# Fitting a helical minibinder to a SiaC family domain

A protein surface that mixes oily side chains with polar and charged ones poses a double problem. A binder must cover the nonpolar patches closely enough to displace water, yet supply a partner for any polar group it buries along the way. The site considered here, on a SiaC family regulatory phosphoprotein domain-containing protein from Bacteroidota, is such a surface, and it is mostly helical.

Target sequence: MSPTKNTPEILLNPEGIIRIRGRSIHENVIVFFAPVEDWITQYIINPASVTCVDMNLEYCNSASAKVLIHVLQKITYVSLKNKKFIFNWYYEDGDDDILERGEYFAAILDVPFNFIKIS

Starting minibinder, 93 residues: SFDRLVDRLISPDGPFGPVRFSRRQAEEIADRLSNADSYSAILAVGRELIERAKRVGLSEDEAQSRAIRLVELAMSSEGFRRRRARAALRRAN

The starting design lays its third and fourth helices against the target's Q73, Y77, L80 and K81, while its fifth reaches the target's A107 and I108. Each candidate makes one replacement in the binder and is compared with the current lead, initially the starting design. All structures and binding outcomes here are computational predictions, not experimental measurements.

## 1. E72I

The E72I candidate is expected to be a much weaker binder than the starting design. The binder's E72, on helix 4, rests against the target's Y77, with the target's H70 and K74 nearby. Isoleucine offers a greasier surface for the ring, but the complex can no longer be modelled with confidence. The polar surroundings may need the carboxylate.

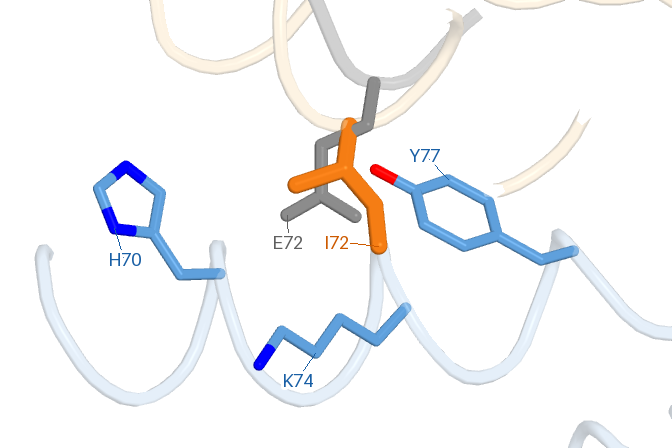
E72I near the target's H70, K74 and Y77, with the old side chain in gray, the new one in orange and target residues in blue. These views use one predicted model apiece and draw its polar contacts as dashes; only those that persist from model to model count as bonds in the text.

## 2. E72T

Threonine at the same position, E72T, brings a large predicted loss. No reliable binding arrangement emerges to take the place of the glutamate's contact with the target's Y77. Threonine keeps some polarity, but it is short, uncharged and, like isoleucine, branched at the β-carbon, which helices tolerate poorly. A hydroxyl seems no substitute for a long acidic side chain.

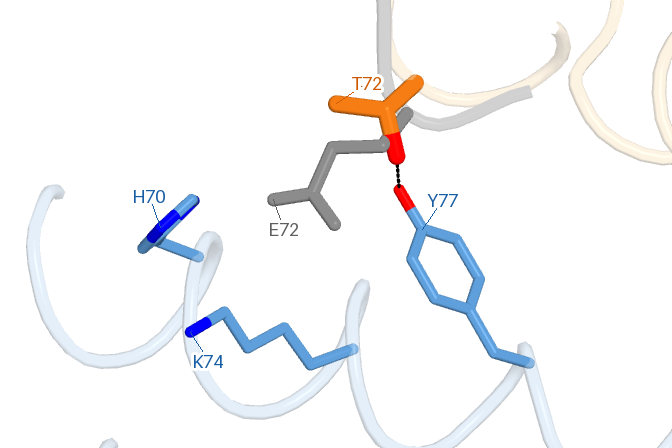
E72T beside the target's H70, K74 and Y77.

## 3. I68A

The calculation strongly disfavors I68A. From helix 4, the binder's I68 touches the target's Y77, L80 and K81 at once, and with alanine there the binder's placement becomes uncertain. A lone methyl group probably cannot fill the space among an aromatic ring, a leucine and the hydrocarbon stem of a lysine.

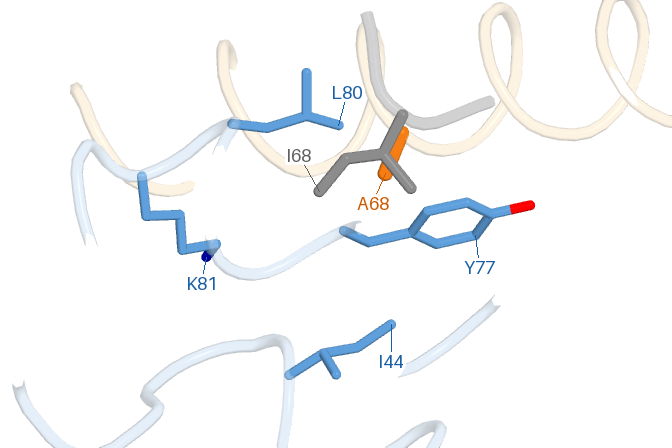
I68A among the target's I44, Y77, L80 and K81.

## 4. G46D

G46D is predicted to impair binding severely. The binder's G46, in helix 3, only grazes the target's L80, and the aspartate variant yields no trustworthy complex. A glycine with little contact may still matter because it leaves room. Aspartate would add both bulk and a charge beside a leucine that cannot compensate for the water it loses.

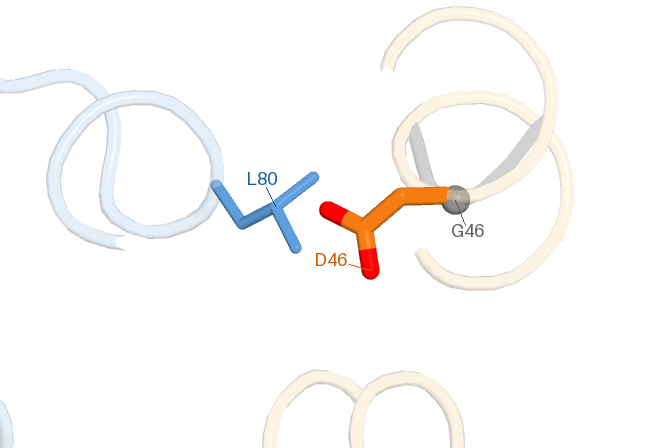
G46D near the target's L80, with the variant laid onto the earlier design's pose.

## 5. L43F

The L43F candidate underperforms in silico. In the starting design, L43 of helix 3 leans on the target's L80. Phenylalanine preserves the nonpolar character, yet no dependable pose is found. The larger, rigid ring may not be accommodated in this version of the interface, though the contacts do not show why.

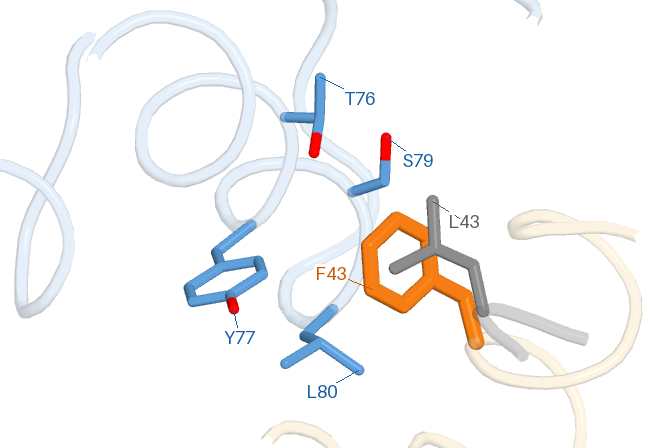
L43F with the target's T76, Y77, S79 and L80.

## 6. M75L

A predicted loss follows from M75L. The binder's M75, on helix 4, lies across the target's Q73 and Y77, whereas the leucine variant has no well-defined position on the target. Leucine retains most of methionine's volume but branches closer to the backbone, so it may be harder to fit into a tight space.

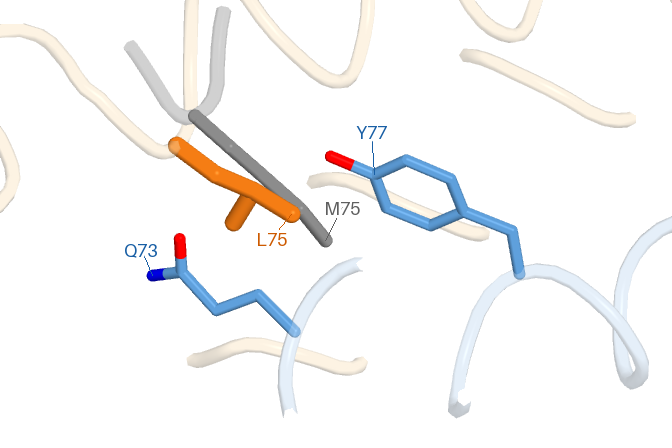
M75L facing the target's Q73 and Y77.

## 7. M75A

M75A is favored by the calculation and becomes the current lead. Alanine keeps only a glancing contact with the target's Q73 and Y77, but hydrogen bonds appear around it: the binder's Y39 bonds to the target's Q73, and the binder's E72 to the target's H70 and Q73.

Read alongside M75L, this suggests that bulk at position 75 holds polar partners apart. Giving up a direct contact can be worthwhile when it lets the neighbors engage.

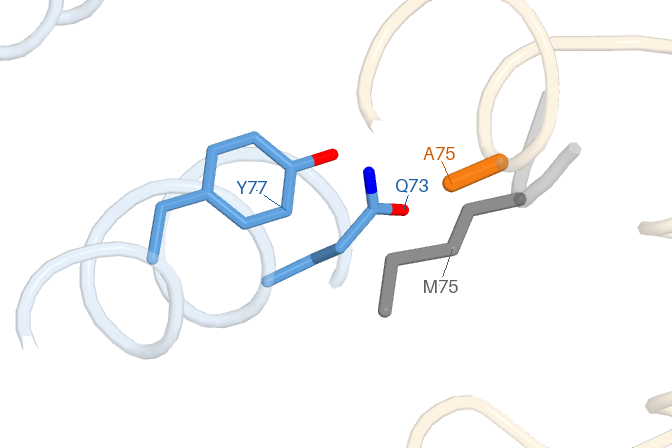
M75A opposite the target's Q73 and Y77.

## 8. R84Y

Against the new lead, R84Y is expected to be a weaker binder. The binder's R84, on helix 5, donates hydrogen bonds to the backbone of the target's A107 and I108 and lies against I108 and D110. Tyrosine keeps only the I108 contact. The binder's S40 gains a bond to the target's D110, but its Y39 and E72 both lose theirs to Q73. An aromatic ring apparently cannot replace a guanidinium group, which can serve several backbone carbonyls at once.

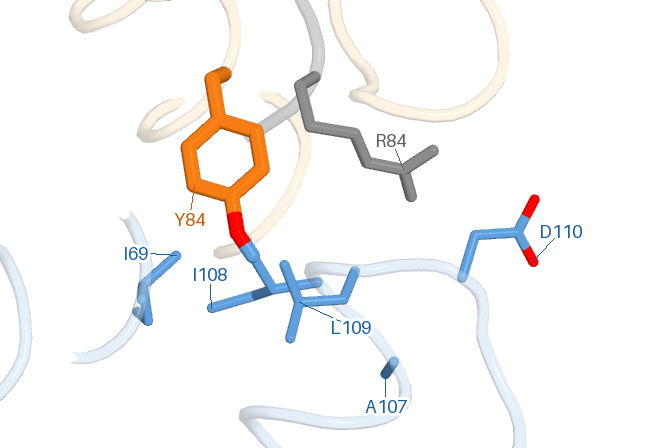
R84Y near the target's I69, A107, I108, L109 and D110.

## 9. E72K

Reversing a charge with E72K is predicted to impair binding. In the current lead, the binder's E72 rests on the target's Y77 and forms hydrogen bonds with H70, Q73 and Y77. With lysine, the modelled complex is unreliable. Lysine has the length but cannot accept hydrogen bonds, and it may be repelled by the target's K74. Together with the isoleucine and threonine results, this points to a need for the carboxylate.

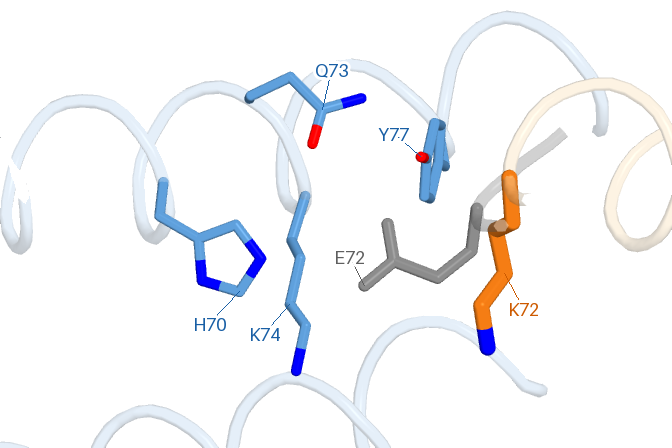
E72K with the target's H70, Q73, K74 and Y77.

## 10. Q64I

Q64I leaves predicted binding essentially unchanged and is not carried forward. On helix 4, the binder's Q64 touches the target's K81, and isoleucine reaches L80 as well. Elsewhere, the binder's D61 gains a salt bridge to K81, its L43 meets Y77 and its I68 meets I44. However, the binder's I68 and V71 slip off L80, and its Y39 loses the bond to Q73. The gains and losses seem to cancel.

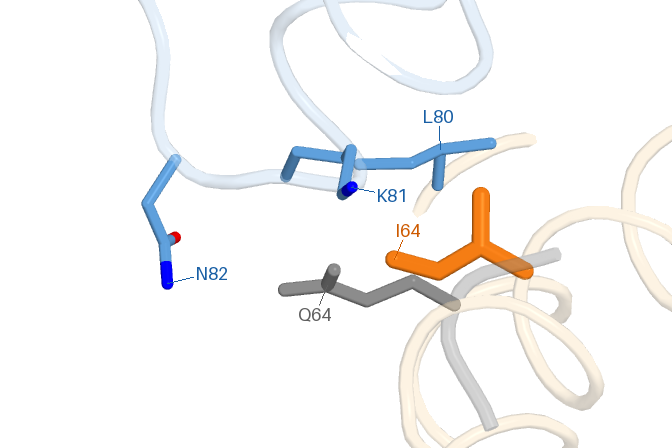
Q64I beside the target's L80, K81 and N82.

## 11. L43F

Made in the M75A background, L43F outperforms the current lead in silico and replaces it. Where the binder's leucine touches only the target's L80, phenylalanine spans T76, Y77 and L80. The binder's Q64 also comes to rest on L80, while its I50 loses that contact.

The same replacement is disfavored in candidate 5, and the two backgrounds differ only at position 75. Removing the methionine plausibly lets the helices settle so that the ring fits. The value of a replacement can thus depend on the rest of the interface.

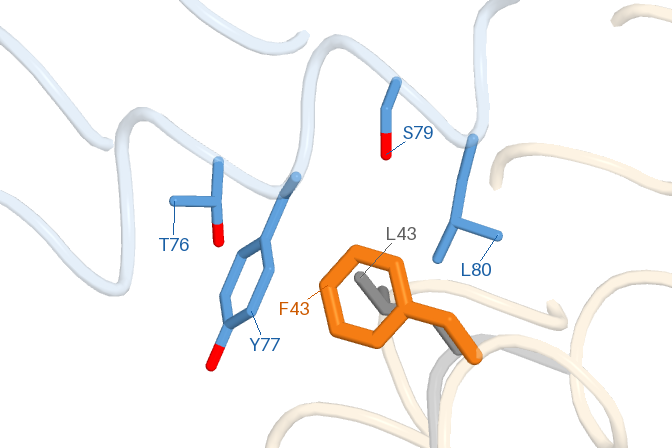
L43F against the target's T76, Y77, S79 and L80.

## 12. I68A

Repeated in the M75A/L43F lead, I68A produces a large predicted loss. The binder's isoleucine still bridges the target's Y77, L80 and K81, and without it the calculation again cannot place the binder with any certainty. The added phenylalanine covers some of the same target residues but evidently does not make this side chain dispensable.

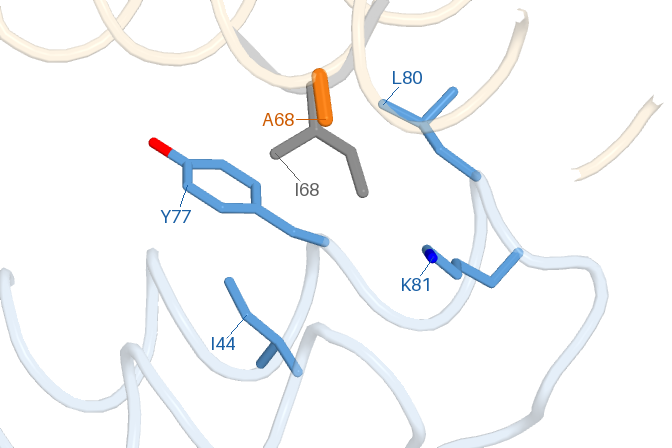
I68A with the target's I44, Y77, L80 and K81, the variant laid onto the earlier design's pose.

## 13. S65N

S65N is predicted to improve binding and is kept in the lead. At this helix 4 position, serine and asparagine both form a hydrogen bond to the target's K81. The difference appears one turn away, where the binder's D61 gains a salt bridge to that lysine. The longer amide may hold K81 where both partners can reach it, although the same bridge accompanies Q64I without a net benefit.

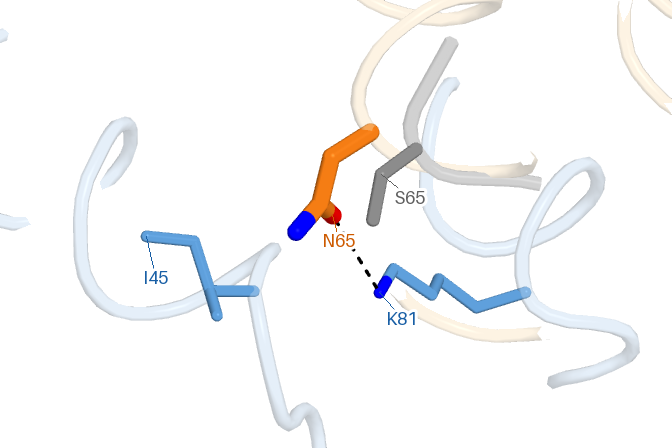
S65N near the target's I45 and K81.

## 14. A85I

The A85I candidate is expected to be a stronger binder and takes over as the current lead. The binder's A85, on helix 5, hardly reaches the target's I108, whereas isoleucine sits firmly against it. No other contact changes, so the likely explanation is the added burial of nonpolar surface.

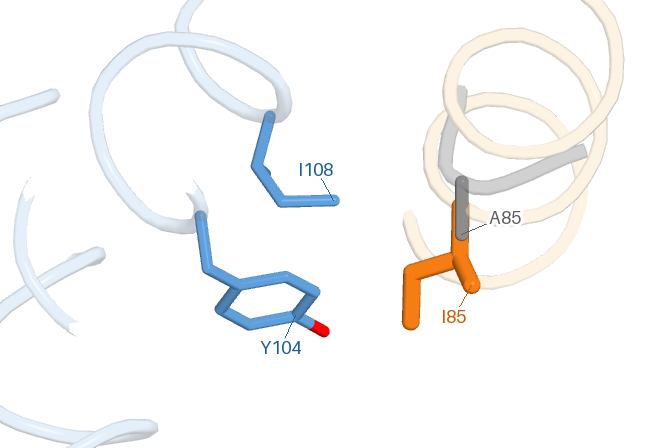
A85I beside the target's Y104 and I108.

## 15. R84A

R84A underperforms in silico by a wide margin. The binder's arginine bonds to the backbone of the target's A107 and I108 and leans on I108, while alanine makes no lasting contact. New hydrogen bonds join the binder's S40, R47 and E60 to the target's D110, S79 and N82, respectively. However, the binder's Y39 loses its bond to Q73, and its E72 those to H70 and Q73. As with R84Y, distant bonds change, suggesting that the arginine helps position the whole binder.

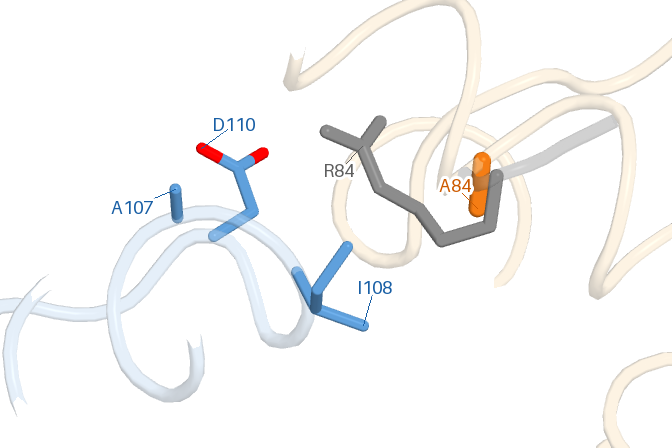
R84A near the target's A107, I108 and D110.

## 16. A88R

With A88R, the calculation gives a large predicted loss. The binder's A88, on helix 5, sits against the target's I108. Arginine instead contacts A107 and bonds to its backbone, and the binder's R84 gains a salt bridge to the target's D110. Meanwhile, the binder's Y39, Q64 and E72 lose interactions with the target's Q73, L80 and H70, respectively. The long side chain may shift the binder, gaining local polar contacts at the expense of the wider fit.

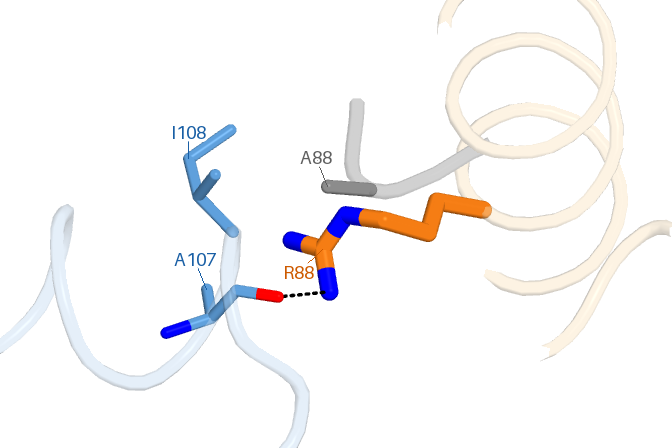
A88R with the target's A107 and I108.

## What the predictions favor at this site

The best design overall is candidate 14, which carries L43F/S65N/M75A/A85I. It is expected to be a much stronger binder than the starting design, and its interface is modelled with confidence.

Final sequence: SFDRLVDRLISPDGPFGPVRFSRRQAEEIADRLSNADSYSAIFAVGRELIERAKRVGLSEDEAQNRAIRLVELAASSEGFRRRRIRAALRRAN

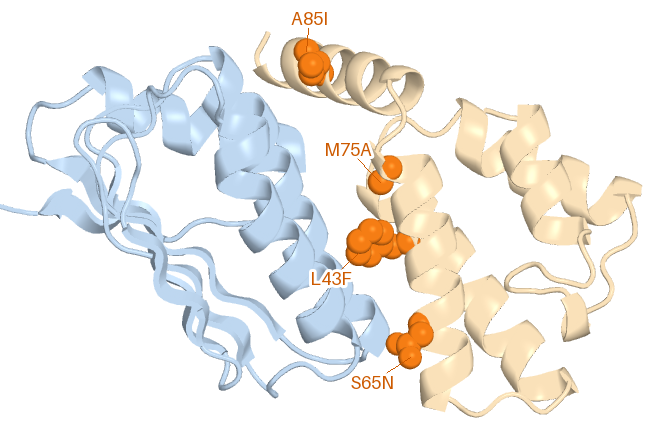
The final complex, with the target in pale blue, the binder in pale orange and the side chains that differ from the start as orange spheres.

The predictions favor close nonpolar cover over the target's Y77 and L80, supplied by the binder's F43, I68 and V71. Position 68 needs more bulk than alanine provides, and phenylalanine at 43 is favored only with the small A75. A second nonpolar patch, the target's I108, is well served by isoleucine at binder position 85 and alanine at 88.

Around these patches, the calculations prefer specific polar partners. The binder's E72 bonds to the target's H70, Q73 and Y77, supported by its Y39 and S76. Its D61 and N65 share the target's K81, and its R84 holds the backbone of the target's A107 and I108. Binder position 64 accepts either glutamine or isoleucine.

The changes to avoid, on these predictions, are giving up the binder's E72 or R84, shrinking I68, keeping bulk at 75, and putting a larger, charged side chain in place of G46 or A88.